Antibody replacements against a putative PAS/PAC sensor protein

The target is a putative PAS/PAC sensor protein from Geovibrionaceae.

Target sequence: MTDFFKQMIEKTSDGIMYVSVDGTIQYWNRGCELIFGISAKQAIGENLDIIIPERHRERHWTGFNKTARTGESAYADKMLSVPALSASGEKLVIEFSMQMIEEGGEVVGFSSIVRNITEKRGK

Starting antibody Fv, numbered sequentially along each chain: VH: EVQLVQSGAEVKKPGASVKVSCKASGYTFTKLFMHWVRQAPGQGLEWIGYIVPFNGDTTYRRKFQGRVTMTADTSTSTVYMELSSLRSEDTAVYYCARSMDDSIGFAYWGQGTLVTVSS VL: DVQVTQSPSSLSASVGDRVTITCRSSQSLLDESGKNLLSWYLHKPGKAPQLLIYEGSNRASGVPDRFSGSGSGTDFTLTISSLQPEDFATYYCQQELDSPYTFGQGTKVEIK

Predicted complex (target, then binder):
Amino acid sequence: MTDFFKQMIEKTSDGIMYVSVDGTIQYWNRGCELIFGISAKQAIGENLDIIIPERHRERHWTGFNKTARTGESAYADKMLSVPALSASGEKLVIEFSMQMIEEGGEVVGFSSIVRNITEKRGK
Amino acid sequence: EVQLVQSGAEVKKPGASVKVSCKASGYTFTKLFMHWVRQAPGQGLEWIGYIVPFNGDTTYRRKFQGRVTMTADTSTSTVYMELSSLRSEDTAVYYCARSMDDSIGFAYWGQGTLVTVSS
Amino acid sequence: DVQVTQSPSSLSASVGDRVTITCRSSQSLLDESGKNLLSWYLHKPGKAPQLLIYEGSNRASGVPDRFSGSGSGTDFTLTISSLQPEDFATYYCQQELDSPYTFGQGTKVEIK
């Protein structure tokens, strides 16, 4: 079994995550562990707020809710640069794209591919 | 269409409490912050705090900490703001407000609720 | 706490005049993404406030072109290019960089 797809996702250095429509983290690959310093065990089941700086949370959730409600994103086919937080509270700048995941014509969650673009990575 | 409809005017004596409601419609209520703002006669707008209905998290301006409580009832899409130990300077119009989609700025406001505190 | 201070506190103007109102913040309102977290509102007695400008310079939906916002960091300006009879009101700036999300003290625009 394989899991050829699982290995592709788990071995990339890019972060790959899946969140439900309520923002609960349901998948968190090794790339996310490396980028954010948060293990999958710690992240799965938590709200995505754990990587969003407090001042950006309201705007994130208004955008997330609009996308979940309408099935449309102003950010489709774009990589967006936003601030984020690591486990240690280090400020990051990430670049991400977001895809809606549907089952039976209903949006059930969102996947994202994430890259750390903080200039001096390794601090 | 986003709408925020507040409960009616209230007259209270000093020392009492008041609970103002704000019923939301036209959007997914649980996922968005609800802010409260007041304006006393002759004064400017004053931000009080917000609640996140999804998890009940609140943030209050320090001067209201200990006297304000915000709650949400997701089954009725309604937020409540209760202000206790009322004084005459709490006489004001109280507004609920919500940010626009994808940005800052309170694009949606309730009609306002006048609370009068008189001895 | 971040404070925002408006100037002037009031002004009188005629229909057709250009009006400018300033808002100065005690600290920069630029966030980590380079956005200015400042909004402008119009408020008339008996009505809810109306959002005019968000992120320092973006006009909210349905707001006429005569309203514009400019500035960055600590200094912001709301301009009404040609004042109309429905524009006399009190105007407020608000920062949303950090809680408490403070408003300026207001600027009352009166028609002569």

Every structure described here, and every gain, loss or lack of change in binding, is computed rather than measured.

What does light-chain L97N do to the starting design? Predicted affinity decreases. The leucine, in CDR-L3, rests against target R55, and the shorter, polar asparagine may be a poorer partner for the arginine's hydrocarbon stem. The new design cannot be placed reliably on the target, so its contacts are unknown. Leucine stays.

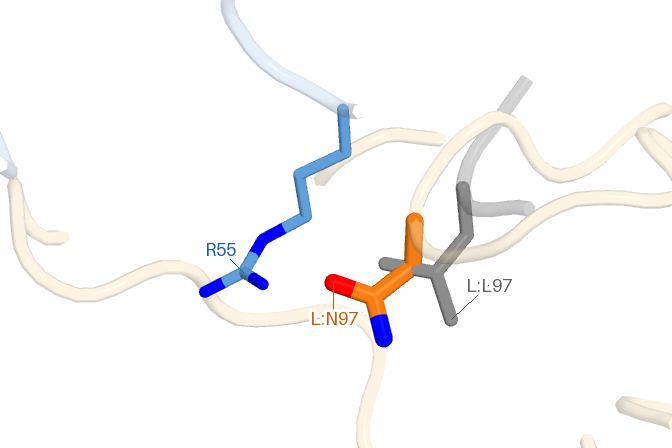
Light-chain L97N beside target R55, with the old side chain in gray, the new one in orange and the target's residues in blue. Here and below, any dashes link polar atoms that lie close in one sampled model; the description keeps to bonds found in a majority of the models.

How does the starting design fare with heavy-chain D101E and light-chain G34L together? It becomes a poorer predicted binder. D101, in CDR-H3, lies against target K66 and forms a salt bridge with target R69, while G34, in CDR-L1, has no consistent contact. Glutamate keeps the charge but moves it outward, and leucine adds bulk and restricts the backbone. Either could matter, but the modelled complex is too uncertain to tell. Neither is kept.

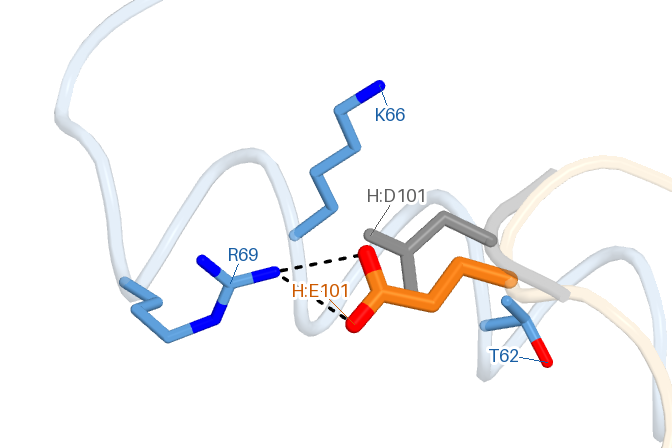
Heavy-chain D101E with target T62, K66 and R69.

What follows from heavy-chain Y50K, in CDR-H2? The modelled interaction gets weaker. The tyrosine only grazes target E54. Lysine might seem a natural partner for that acid, but no dependable binding position emerges to support a salt bridge. The ring may instead help shape the antibody's own binding surface, and it is retained.

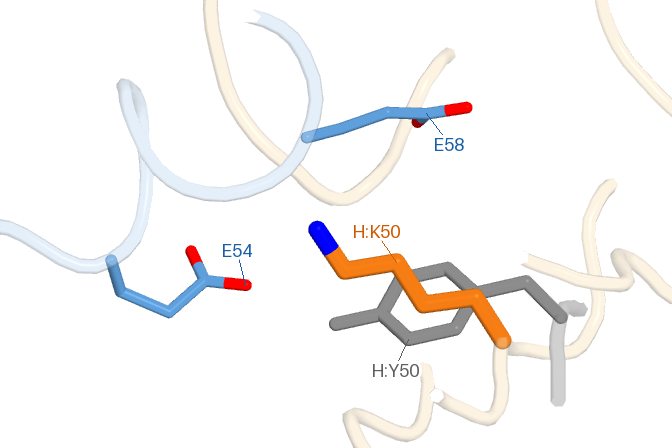
Heavy-chain Y50K near target E54 and E58.

What happens when CDR-H1 receives heavy-chain F33Y and H35N? This design is predicted to bind more weakly than the start and is set aside. F33 sits against target R57 and E58, and H35 both touches E58 and hydrogen-bonds to it. The shorter asparagine may fail to reach that carboxylate, but the new contacts cannot be modelled with confidence, and this pair does not separate the two replacements.

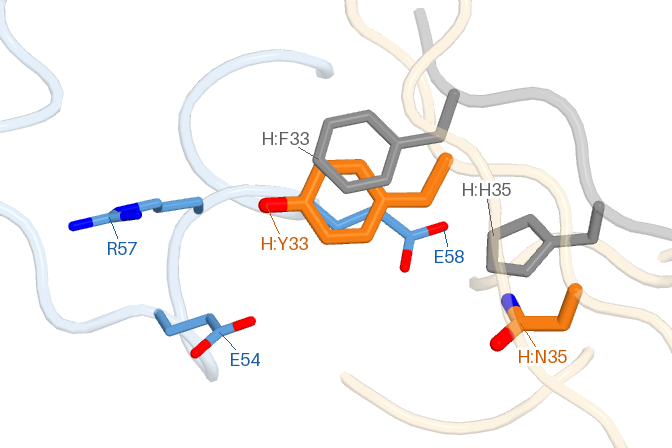
Heavy-chain F33Y and H35N with target E54, R57 and E58.

How does heavy-chain K31Y, in the same loop, compare with the start? It is expected to hurt. The lysine donates a hydrogen bond to the backbone of target V21 and lies against target D22. A flexible, positive side chain plausibly suits that spot better than a rigid ring, although the tyrosine's placement is unresolved. The start remains the best design so far.

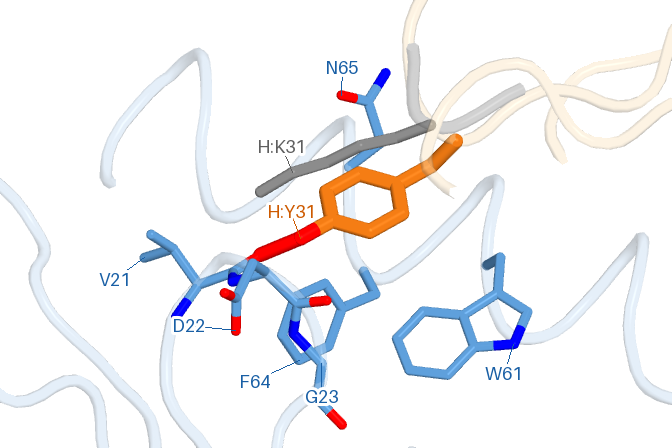
Heavy-chain K31Y among target V21, D22, G23, W61, F64 and N65.

What is the effect of heavy-chain L32Y, in CDR-H1, with heavy-chain M100S, in CDR-H3? Predicted affinity increases, and both are carried forward. L32 nestles against target W61, T62 and N65, whereas the tyrosine only brushes target R69. M100 has a faint contact with target T62, and the serine has no lasting one.

The antibody also shifts on the target. In the heavy chain, the K31 backbone gains a hydrogen bond to target N65, D101 settles against target R69, and D102 against target K66. Hydrogen bonds from heavy-chain T28 to target N65 and from heavy-chain S99 to target E58 disappear, as does the contact of heavy-chain K31 with target D22. The benefit may come from this overall rearrangement, and neither replacement can take the credit alone.

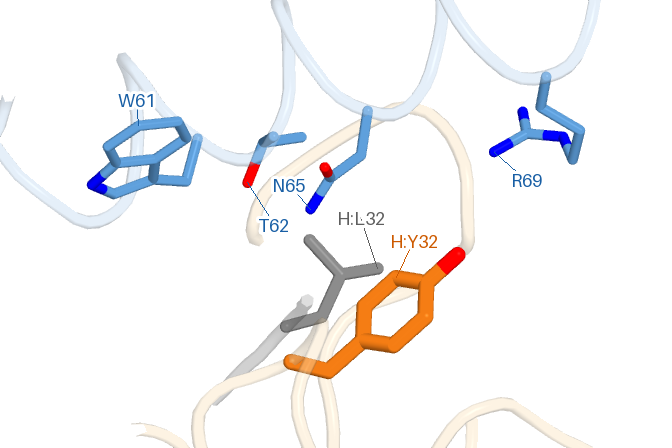
Heavy-chain L32Y with target W61, T62, N65 and R69.

On this new background, what does heavy-chain F33Y do by itself? The design is predicted to bind more tightly and becomes the best design so far. Phenylalanine here touches target R57, E58 and W61, while tyrosine keeps only E58, so the contacts do not explain the gain. Its hydroxyl may suit the charged surroundings. The result casts suspicion on H35N in the earlier pair, though the background has also changed.

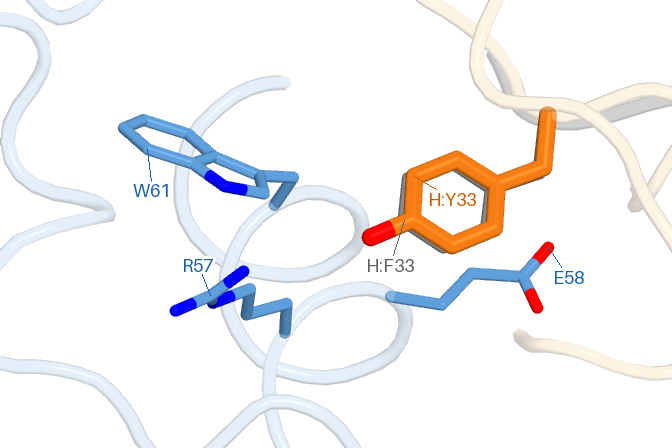
Heavy-chain F33Y beside target R57, E58 and W61.

What comes of heavy-chain F54R, in CDR-H2? The modelled interaction gets stronger. Phenylalanine hardly reaches target D49, but arginine forms a salt bridge with it and also lies along target N47, making a hydrogen bond. A long, positive hydrogen-bond donor appears well matched to this acid and amide. Elsewhere, light-chain D31 gains a salt bridge with target R59. The arginine joins the best design so far.

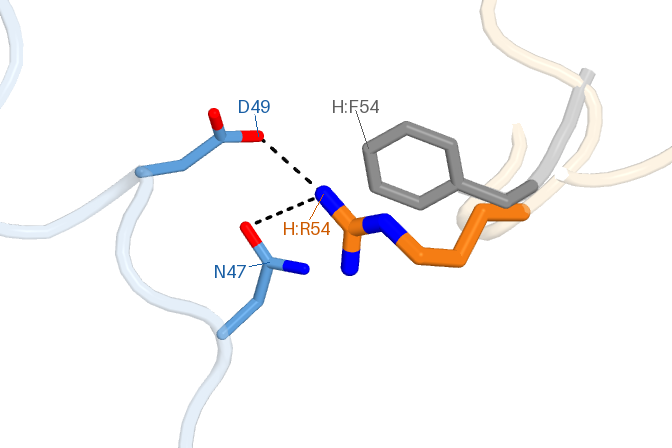
Heavy-chain F54R with target N47 and D49.

What if the same position takes heavy-chain R54L? The result is a poorer predicted binder. Leucine can form neither the salt bridge with target D49 nor the hydrogen bond to target N47, and it keeps only a glancing contact with N47. Hydrophobic bulk seems no substitute for those polar interactions, so arginine stays.

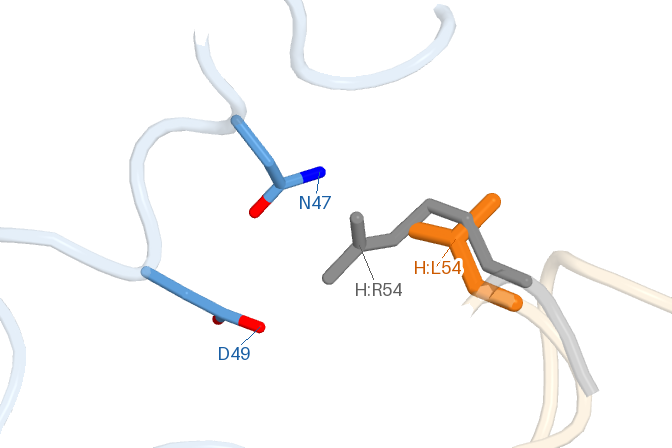
Heavy-chain R54L with target N47 and D49.

How does the design respond to heavy-chain S99T, in CDR-H3? Predicted affinity is about the same. Serine and threonine both skim target E58 and T62, so the extra methyl group finds no new partner. Heavy-chain D101 loses its contact with target R69 at no evident net cost. The best design so far keeps serine.

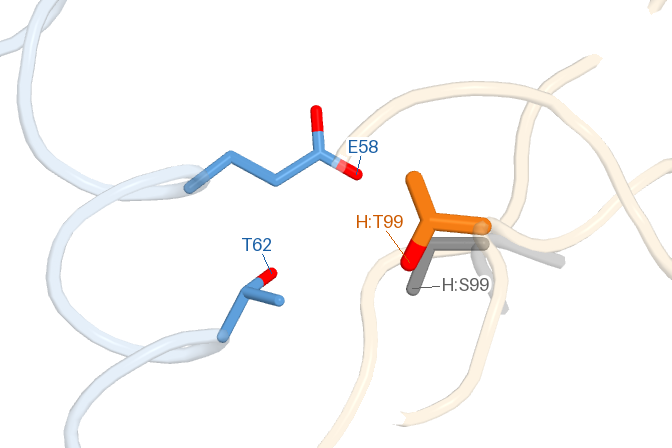
Heavy-chain S99T near target E58 and T62.

What about light-chain K35Y, in CDR-L1? The modelled interaction is essentially unchanged, and the replacement is not adopted. Both side chains make only marginal contact with target Y75. Trading a positive charge for an aromatic ring with so little effect suggests that this position lies at the fringe of the interface.

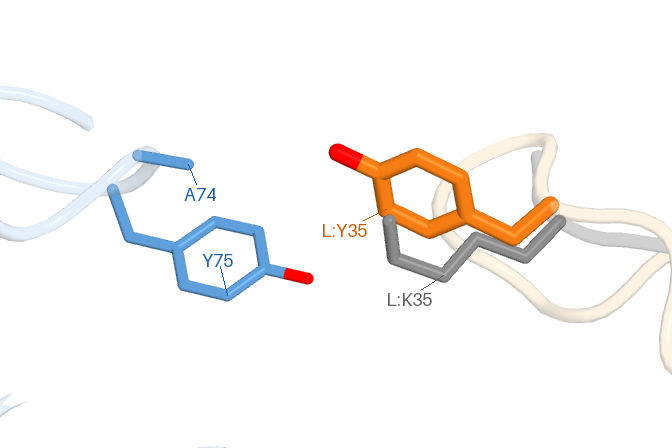
Light-chain K35Y near target A74 and Y75.

What do light-chain E32F and L37Y, both in CDR-L1, do together? The pair is expected to hurt and is dropped. E32 leans on target P83, and phenylalanine extends that contact to V82. At position 37, both leucine and tyrosine meet target R59. However, light-chain E96 now sits close to the like-charged target E58, and heavy-chain D101 loses contact with target R69. These indirect changes may outweigh the added hydrophobic contact, but which replacement causes them is unclear.

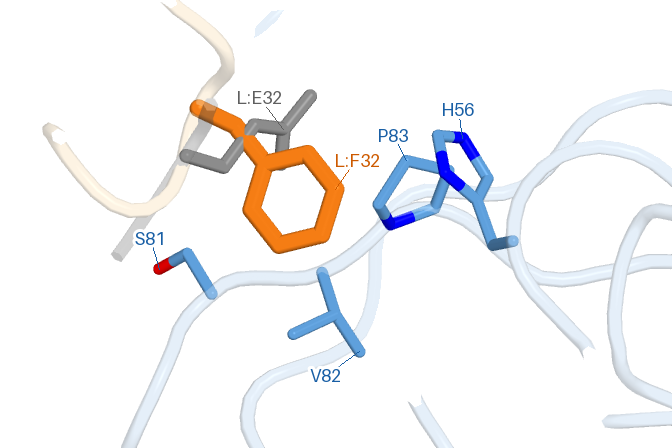
Light-chain E32F with target H56, S81, V82 and P83.

Where do heavy-chain Y32T and R54E leave the design? Predicted affinity decreases sharply. Threonine gives up the tyrosine's light contacts with target N65 and R69. Glutamate loses the arginine's bonds to target N47 and D49 and merely brushes target D22, while heavy-chain D57 ends up near the like-charged D49. Reversing a charge beside an acidic patch is a likely contributor, though the lost ring may matter too. Neither replacement is carried forward.

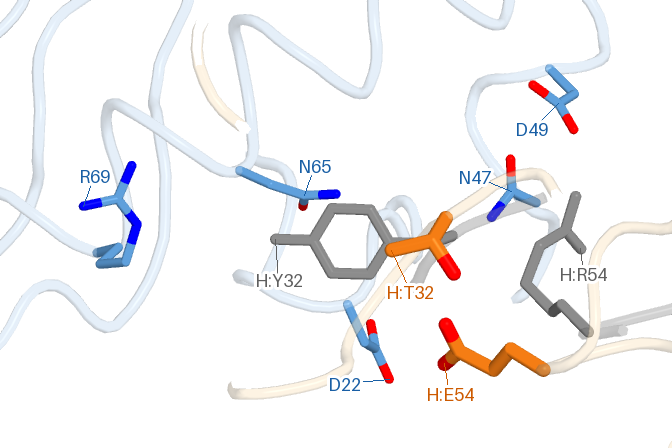
Heavy-chain R54E and Y32T with target D22, N47, D49, N65 and R69.

What results from heavy-chain H35L with heavy-chain I104E? The design is a far poorer predicted binder and is discarded. H35 hydrogen-bonds to target E58, and I104, in CDR-H3, fits against target E58 and R59. A leucine side chain cannot make that bond, and glutamate would bring a negative charge near E58. Both explanations are inferences, since the replacements come together and yield no trustworthy bound arrangement.

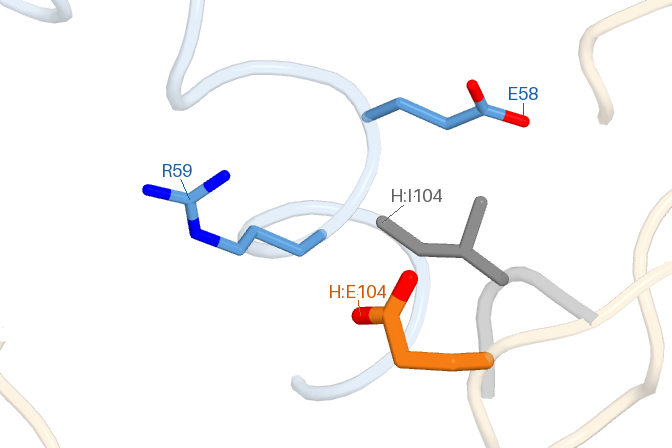
Heavy-chain I104E, overlaid on the earlier design's pose, with target E58 and R59.

How does light-chain E32D fare? The design is predicted to bind about as tightly as before. Glutamate rests on target P83, while the shorter aspartate lightly touches target H56, S81 and P83. With the charge preserved, a close fit to P83 seems to matter little. The best design so far keeps glutamate.

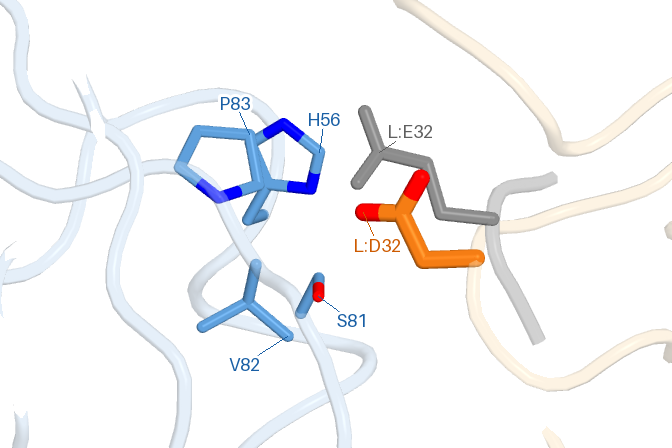
Light-chain E32D with target H56, S81, V82 and P83.

What does heavy-chain R54G do? The modelled interaction gets weaker, so arginine is retained. Glycine has no side chain to reach target N47 or D49 and makes no persistent contact. As with leucine, losing the hydrogen bond and salt bridge is the likely cost.

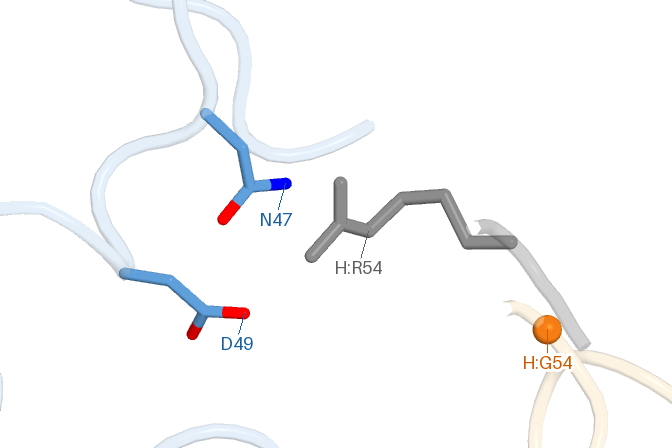
Heavy-chain R54G with target N47 and D49.

The best design overall carries heavy-chain L32Y, F33Y, F54R and M100S with an unchanged light chain. Its interface is modelled with confidence, and it is predicted to bind far more tightly than the start.

Its sequence is: VH: EVQLVQSGAEVKKPGASVKVSCKASGYTFTKYYMHWVRQAPGQGLEWIGYIVPRNGDTTYRRKFQGRVTMTADTSTSTVYMELSSLRSEDTAVYYCARSSDDSIGFAYWGQGTLVTVSS VL: DVQVTQSPSSLSASVGDRVTITCRSSQSLLDESGKNLLSWYLHKPGKAPQLLIYEGSNRASGVPDRFSGSGSGTDFTLTISSLQPEDFATYYCQQELDSPYTFGQGTKVEIK

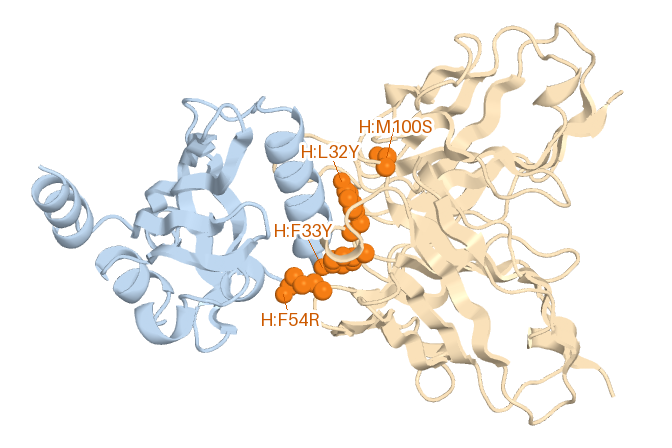
The whole final complex, with the target in pale blue, the antibody in pale orange and the side chains that differ from the start as orange spheres.

Against this target, the predictions most clearly favor arginine at heavy-chain 54, facing target N47 and D49, where phenylalanine, leucine and glycine all do less well. Around target E58, they favor tyrosine at heavy-chain 33 and support keeping the hydrogen-bonding H35 and hydrophobic I104 of that chain, although those two are replaced only in pairs. Heavy-chain Y32 and S100 are favored as a combination, despite little direct contact.

The target's basic residues are met largely by acids: heavy-chain D101 and D102 at the K66 and R69 patch, light-chain D31 at R59, and light-chain D98 at R55. Light-chain L37 and the backbone of light-chain L97 also engage target R59, while heavy-chain K31 meets target N65 and heavy-chain T59 hydrogen-bonds to target E54.

The predictions argue against adding negative charge near target D49 or E58, against light-chain L97N, heavy-chain K31Y and heavy-chain Y50K, and against paired aromatics at light-chain 32 and 37. Overall, they favor complementary charges and hydrogen bonds, supported by the existing hydrophobic contacts, over extra bulk.